User: Which surface of phosphoenolpyruvate-protein phosphotransferase from Enterobacterales does this 78-residue minibinder cover?

Target: MPLIVEFTCELPNGVHARPASHVETLCNTFTSQIEWHNLRTDRKGSAKSALALIGTDTLAGDHCQLVISGADEQVACQRLSQWLRDEFPLCDAPLAEIKKQRTGAASGVVDPAESADLPRP

Starting binder: SNYSALELEDLFEERAIKYGLNSKEVRRIMRRLRRRVKGKSYSQMSEEEQILFLLIRRALAQDDEDIAIIFSIIKKAQ

Modelled complex:
């Protein structure tokens, strides 16, 4: 039976490209399958893919689960539980400023001809 | 004015090369993306493709320290 790690996303800007890349990198060190489930949006994706992670529309405060199964599931569960507690809240840290300007994190829907969300060239 | 998907792809390619990414690899990956979405309106694109264009738009809107991360995401999606 899969192991489940429950957590809340505490990243002020949600799971955009940079946090997703960190999750992807860590999860790819394990042979287990690792699924990220955003309980608010009911979206799921492999935690080994930054694109899939972004597609879960995970925002600050969202309740989430990692569903882990495989030969190294116990090690992965222990490491990911610790990482989610201690390092994940800091993984979007800091160049000079952290910007809460990722306007599209909640939707992910973009008309290719449309450019209005932020001032655009 | 607003940019089409093709214009966004071209601008991102130019920006990634200016940023210092390998130009041969950038052109190859962006050509694959163009081929993948050729003839599709936005609503005809997959959810994955729609997210890729969201990332491209955000990279172009900002002085983007994330350009390499976003290119890597696009590359892995191909």
């Amino acid at each position: 039976m899969p192991l489940i790690v429950e957590f809340t996303c505490e990243l002020p800007n949600g799971v955009h490209a940079r946090p997703a890349s960190h999750v992807e990198t860590l999860c790819n060190t394990f042979t287990s399958q690792i699924e990220w489930h955003n309980l608010r949006t009911d979206r799921k994706g492999s935690a080994k893919s930054a694109l899939a992670l972004i597609g879960t529309d995970t925002l600050a405060g969202d309740h989430c689960q990692l569903v882990i199964s495989g030969a190294d599931e116990q090690v992965a569960c222990q490491r990911l539980s610790q990482w989610l507690r201690d390092e994940f809240p800091l993984c979007d840290a800091p160049l000079a400023e952290i910007k809460k300007q990722r306007t599209g994190a909640a939707s992910g829907v973009v008309d290719p001809a449309e450019s209005a969300d932020l001032p655009r060239p | 004015s607003n940019y089409s998907a093709l214009e966004l792809e071209d601008l991102f390619e130019e920006r990634a090369i200016k940023y210092g990414l390998n130009s041969k690899e950038v052109r190859r990956i962006m050509r694959r993306l163009r081929r993948r979405v050729k003839g599709k309106s936005y609503s005809q694109m997959s959810e994955e493709e729609q997210i890729l264009f969201l990332l491209i738009r955000r990279a172009l809107a900002q002085d983007d320290e994330d350009i390499a991360i976003i290119f890597s995401i696009i590359k892995k999606a191909q």

Advisor: Its third and fourth helices cover a hydrophobic patch formed by target Ala17, Ala50, Leu51 and Ile54. Around it, the binder makes salt bridges to target Arg18, Glu24, Arg43 and Asp117. All structures and binding outcomes here are computed, not measured.

User: What does Ile73Trp do in the binder's fourth helix?

Advisor: Predicted affinity decreases sharply. Ile73 sits against target Ala17, Ala50 and Leu51, whereas the mutant cannot be placed reliably on the target. The indole is probably too large for this spot. The starting design remains the incumbent, the best so far and the base for the next mutant.

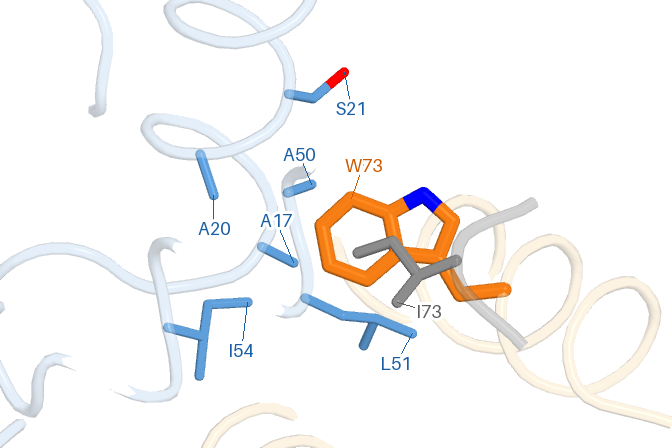
Ile73Trp near target Ala17, Ala50 and Leu51, with the old side chain gray, the new one orange and target residues blue. Here and below, any dashes link polar atoms that lie close in one sampled model; the text counts only contacts that most of the models share.

User: And Ile69Leu, one turn earlier?

Advisor: This mutant is predicted to bind more weakly and is dropped. Ile69 touches target Ala17 and Arg18, but leucine reaches only Arg18. The binder shifts, and its Glu65 stops packing against that arginine. Since the two side chains are isomers, shape seems to matter here.

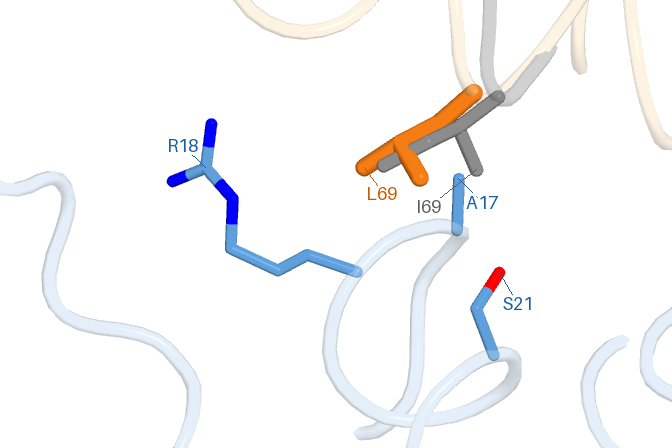
Ile69Leu beside target Ala17, Arg18 and Ser21.

User: What about Leu52Trp in the third helix?

Advisor: It is predicted to be strongly deleterious, so leucine stays. Leu52 rests on target Leu51, and with tryptophan no dependable binding arrangement emerges. A bulky ring plausibly keeps the helix from settling onto the patch.

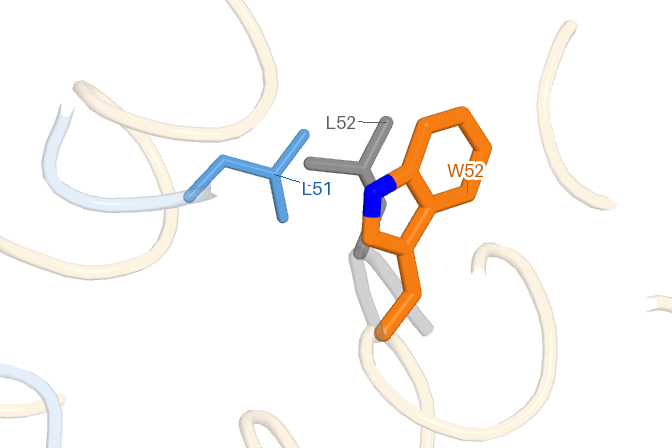
Leu52Trp beside target Leu51.

User: How does Phe53Ile + Arg58Lys + Asp66Glu fare?

Advisor: Predicted affinity increases, making this the incumbent. Position 53 has no stable target contact before or after, and position 58 gives up a faint touch on target Arg120. Glu66 keeps the salt bridge to target Arg18, while binder Glu65 leaves target Leu95 as the pose moves. Glutamate's longer reach may help, but no single substitution can be credited.

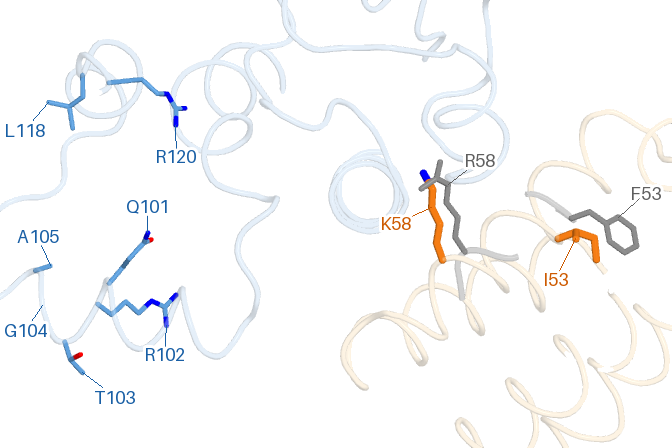
Arg58Lys and Phe53Ile, with target residues including Arg102, Leu118 and Arg120.

User: What happens with Ile51Ala?

Advisor: The mutant is predicted to bind more tightly and takes over as incumbent. In the third helix, Ile51 contacts target Leu51 and Ile54; alanine keeps only Leu51. The binder resettles, bringing its Leu55 onto target Ala17 and its Gln62 and Glu66 onto target His16, although its Glu47 loses the salt bridge to target Arg43. Less bulk apparently allows a better fit elsewhere.

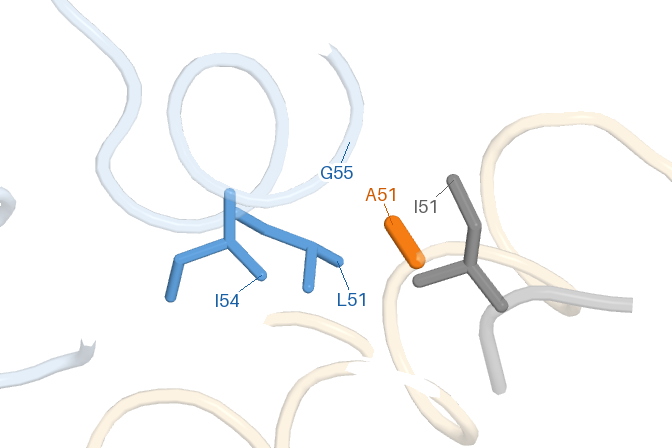
Ile51Ala facing target Leu51, Ile54 and Gly55.

User: And Lys58Val + Asp63Tyr + Glu65Phe?

Advisor: There is a large decrease in predicted affinity, and none of these is kept. Valine only grazes target His16, where lysine packs. Loop residue 63 trades its salt bridge with target Arg18 for contact with target Arg102. Position 65 loses hydrogen bonds to the backbone of target Leu95 and Ala96, lying instead against target Leu95 and Ile98. Binder Leu55 and Glu66 also lose packing. The missing polar contacts may be costly, but the substitutions' effects cannot be separated.

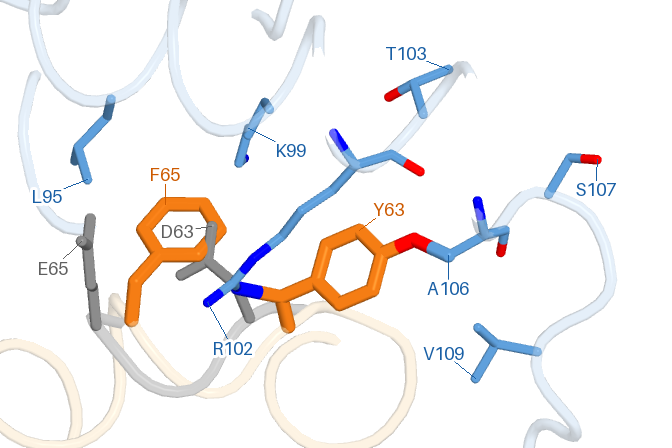
Glu65Phe and Asp63Tyr near target Leu95 and Arg102, with the old binder overlaid on the new pose.

User: What does Tyr42Pro do?

Advisor: It is predicted to be neutral, so the incumbent stands. This loop tyrosine only brushes target Arg43, and proline makes no lasting contact. The pose shifts, but there seems little to lose here.

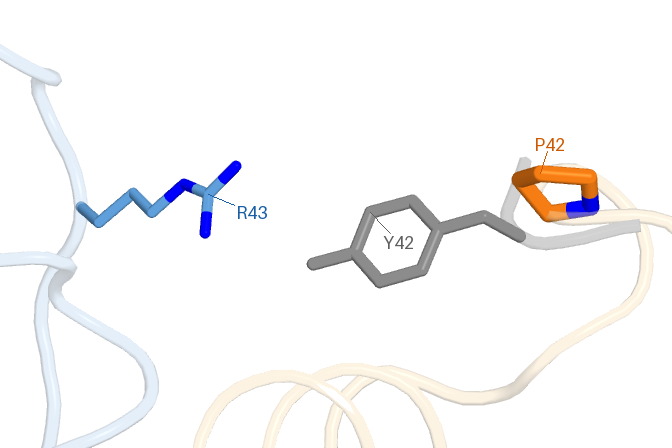
Tyr42Pro near target Arg43.

User: How about Ile70Ala in the fourth helix?

Advisor: This substitution is predicted to be beneficial and joins the incumbent. Ile70 presses on target Ala17, which alanine hardly reaches. In the adjusted pose, binder Glu66 gains a hydrogen bond to the backbone of that target alanine and escapes the like charge of target Asp92. The smaller side chain probably lets the glutamate sit more favorably.

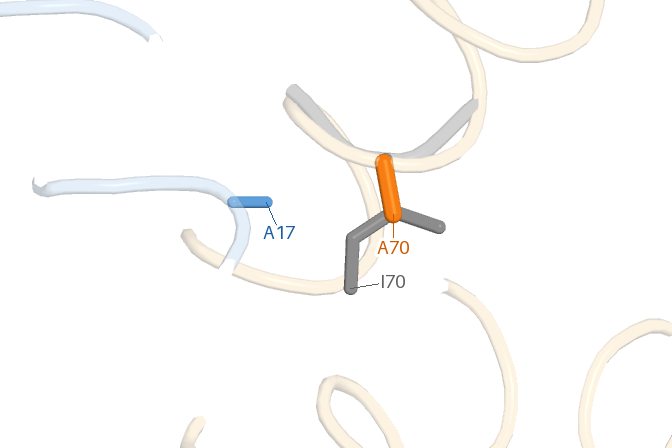
Ile70Ala beside target Ala17, with the old binder overlaid on the new pose.

User: What comes of Asn2Trp + Ala5Leu + Glu48Val?

Advisor: Predicted affinity is essentially unchanged, and the incumbent stays. Trp2 lies on target Pro119, replacing faint contacts with target Glu114 and Ala116, while position 5 loses a marginal touch on target Asp117. Val48 scarcely reaches target Leu51, where glutamate packs, and binder Leu54 leaves target Ile54. These changes may be minor or may cancel.

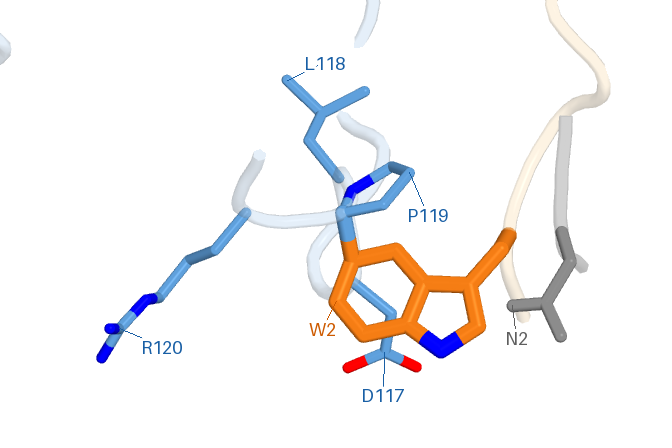
Asn2Trp near target Leu118 and Pro119, with the old binder overlaid on the new pose.

User: And Glu66Phe?

Advisor: The mutant is predicted to bind far more weakly, so glutamate stays. Glu66 hydrogen-bonds to target His16 and the backbone of target Ala17 and Arg18. Phenylalanine leans on the same histidine and arginine but cannot make those bonds. A carboxylate likely suits this spot because a target helix begins here, exposing backbone NH groups.

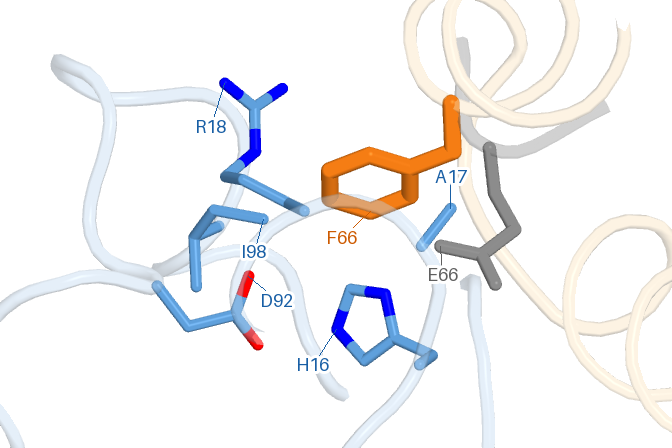
Glu66Phe among target His16, Ala17, Arg18 and Asp92.

User: What about Asp63Trp?

Advisor: Predicted affinity decreases, and aspartate is retained. Tryptophan exchanges the salt bridge to target Arg18 for packing against target Gln101 and Arg102, and binder Leu54 loses target Ile54. Both aromatic replacements at position 63 remove that bridge, suggesting that this loop benefits from a negative charge.

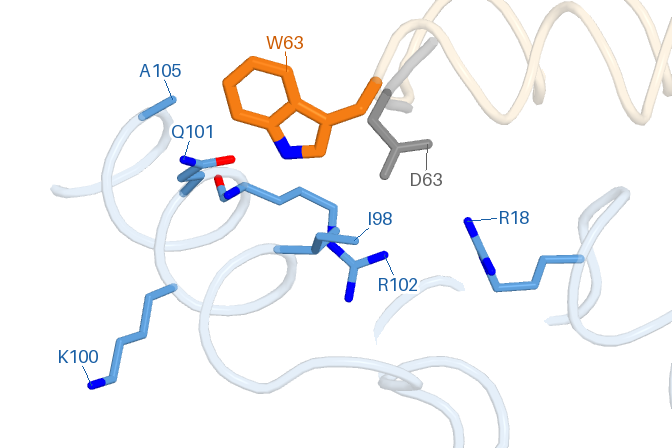
Asp63Trp with target Arg18, Gln101 and Arg102.

User: How does Tyr3Met + Leu54Ile + Lys58His compare?

Advisor: The combination is predicted to be deleterious and is set aside. Position 3 loses light contacts with target residues 115 to 118. Binder Ile54 keeps target Ile54 and Asp57 and adds Gly55. His58 still meets target His16 but lacks lysine's salt bridge to target Asp57. As the binder moves, its Gln50 gains a hydrogen bond to target Arg43 and its Lys76 loses the bridge to target Glu24. No one change can be blamed.

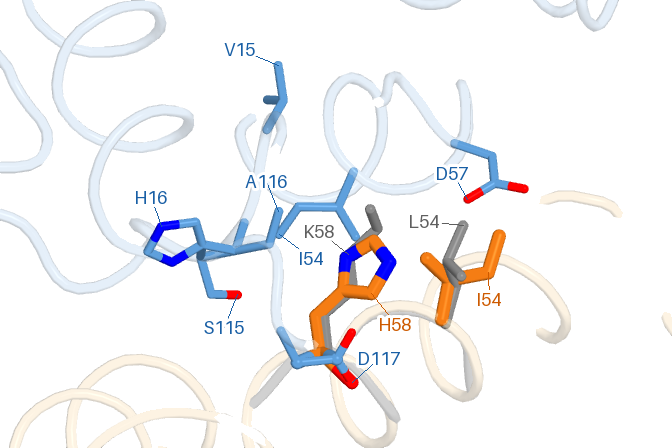
Lys58His and Leu54Ile near target His16, Ile54 and Asp57, with the old binder overlaid on the new pose.

User: And Arg57Pro + Ala61Gly + Lys76Arg?

Advisor: It is predicted to bind about as tightly as the incumbent, which stays. Arg57 contacts target Leu118 and hydrogen-bonds to the backbone of target Pro119; proline meets target Val109 instead. Position 61 loses only slight contacts, and Arg76 preserves the bridge to target Glu24. Binder Leu54 and Lys58 lose some packing, perhaps offset by new contacts with target Arg120 and Pro121.

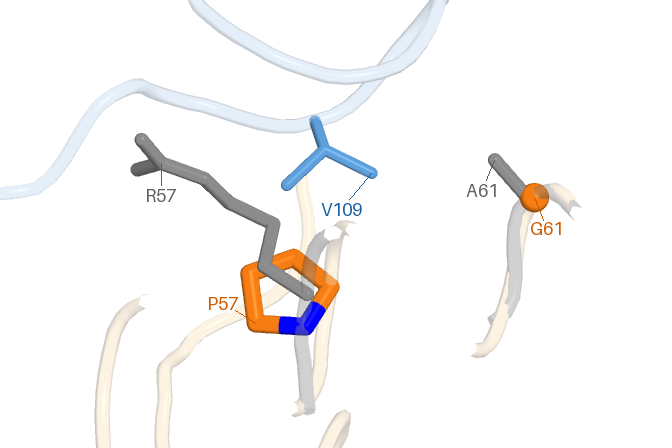
Arg57Pro and Ala61Gly near target Val109, with the old binder overlaid on the new pose.

User: What does Leu8Glu do in the first helix?

Advisor: The predicted effect is neutral, and it is not adopted. Leucine's contact with target Leu118 disappears, as does that of binder Leu54 with target Ile54. Meanwhile, binder Glu9, Val37 and Met45 pick up target Arg120. The target's tail seems to accept several arrangements.

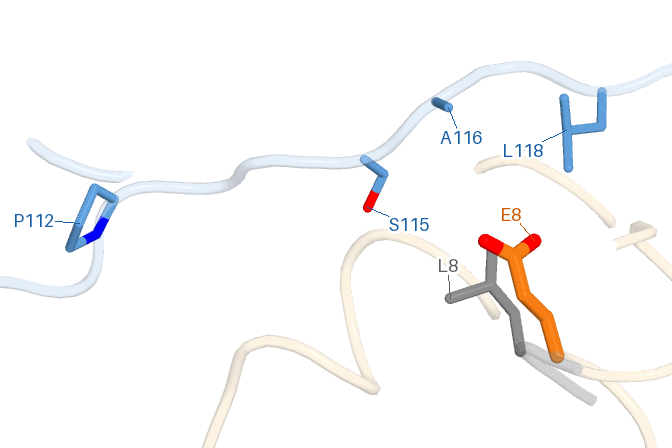
Leu8Glu near target Ser115, Ala116 and Leu118.

User: What about Gln50Met?

Advisor: Predicted affinity holds level, leaving the incumbent in place. This third-helix glutamine only skims target Arg43, and methionine finds no stable partner, so the added hydrophobicity probably goes unused.

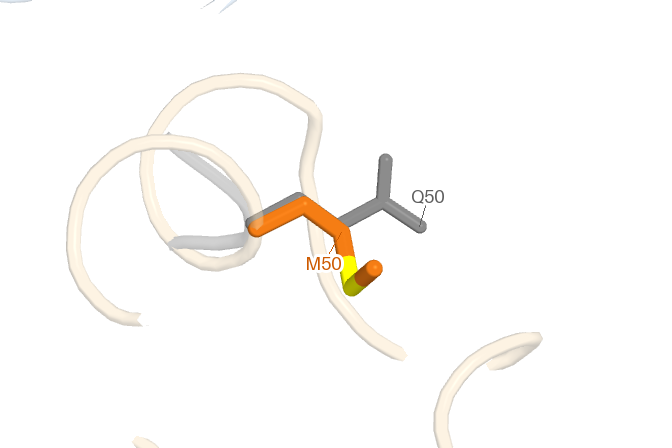
Gln50Met, with the old binder overlaid on the new pose and no target residue close enough to draw.

User: And Ala61Met?

Advisor: It is predicted to be neutral and is not kept. At the end of the third helix, alanine lightly touches target Val109 and Val110, while methionine makes a similarly faint contact with target Arg120. Neither appears to contribute much.

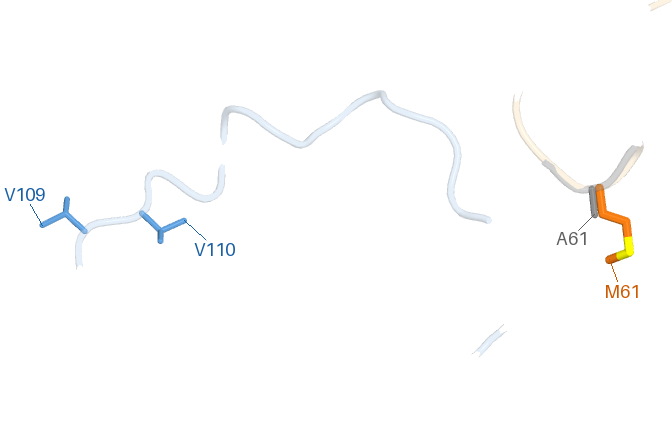
Ala61Met near target Val109 and Val110.

User: How does Tyr3Ala + Arg57Asn + Glu65Val fare?

Advisor: Predicted affinity stays about the same, so the incumbent holds. Positions 3 and 57 let go of the target's tail, and Val65 cannot keep glutamate's salt bridge to target Arg18. Binder Gln50 gains a hydrogen bond to target Arg43, while binder Leu54 leaves target Ile54. The bridge from position 65 looks dispensable, at least in this combination.

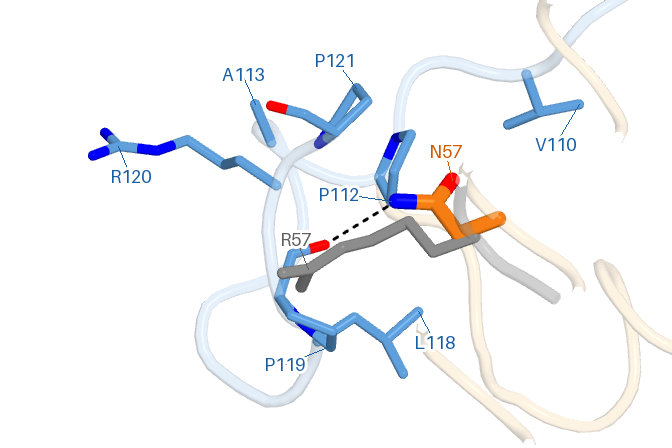
Arg57Asn near target Leu118, Pro119 and Arg120.

User: What happens with Lys58Met?

Advisor: This mutant is predicted to bind comparably, and lysine stays. Methionine keeps the packing against target His16 without the salt bridge to target Asp57. A long, flexible side chain may therefore matter more here than charge.

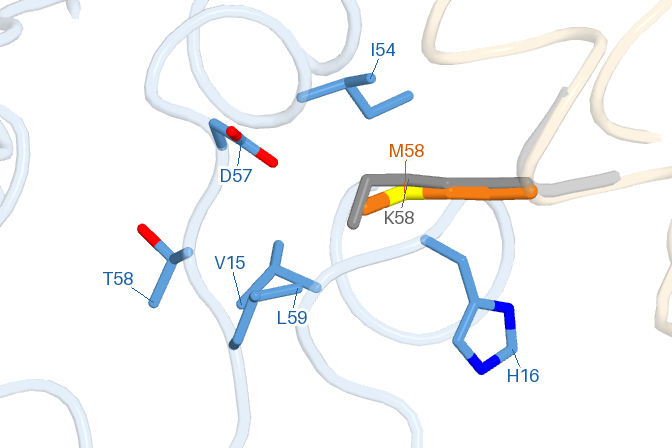
Lys58Met beside target His16, Ile54 and Asp57.

User: Which design is best overall?

Advisor: The incumbent carrying Ile51Ala + Phe53Ile + Arg58Lys + Asp66Glu + Ile70Ala. It is predicted to bind far more tightly than the start, with a confidently modelled interface.

Final binder: SNYSALELEDLFEERAIKYGLNSKEVRRIMRRLRRRVKGKSYSQMSEEEQALILLIRKALAQDDEEIAIAFSIIKKAQ

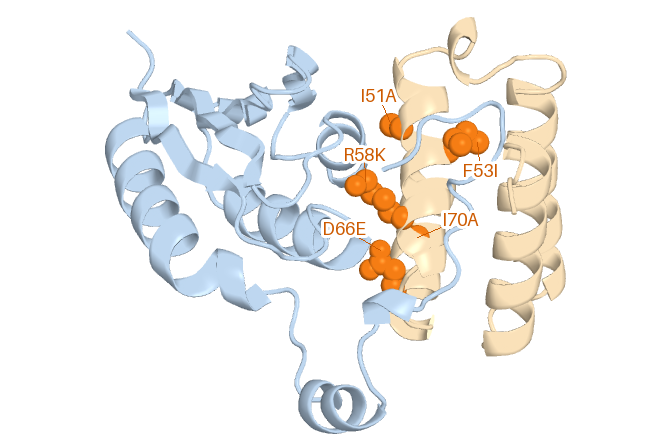
The whole final complex, with the target pale blue, the binder pale orange and side chains that differ from the start as orange spheres.

User: So what does this target want from a binder?

Advisor: The predictions favor aliphatic side chains over target Ala17, Ala50, Leu51 and Ile54, supplied by binder Leu52, Leu55, Ile69 and Ile73, with small alanines at binder positions 51 and 70. They also favor binder Glu66 hydrogen-bonding to target His16 and the adjacent backbone, and binder Asp63 pairing with target Arg18. Lysine or methionine serves at binder position 58, and a positive side chain at 76 complements target Glu24. Contacts with the target's tail appear interchangeable.

The predictions argue against tryptophan at binder positions 52 and 73, leucine at 69, and aromatic rings in place of the carboxylates at 63 and 66.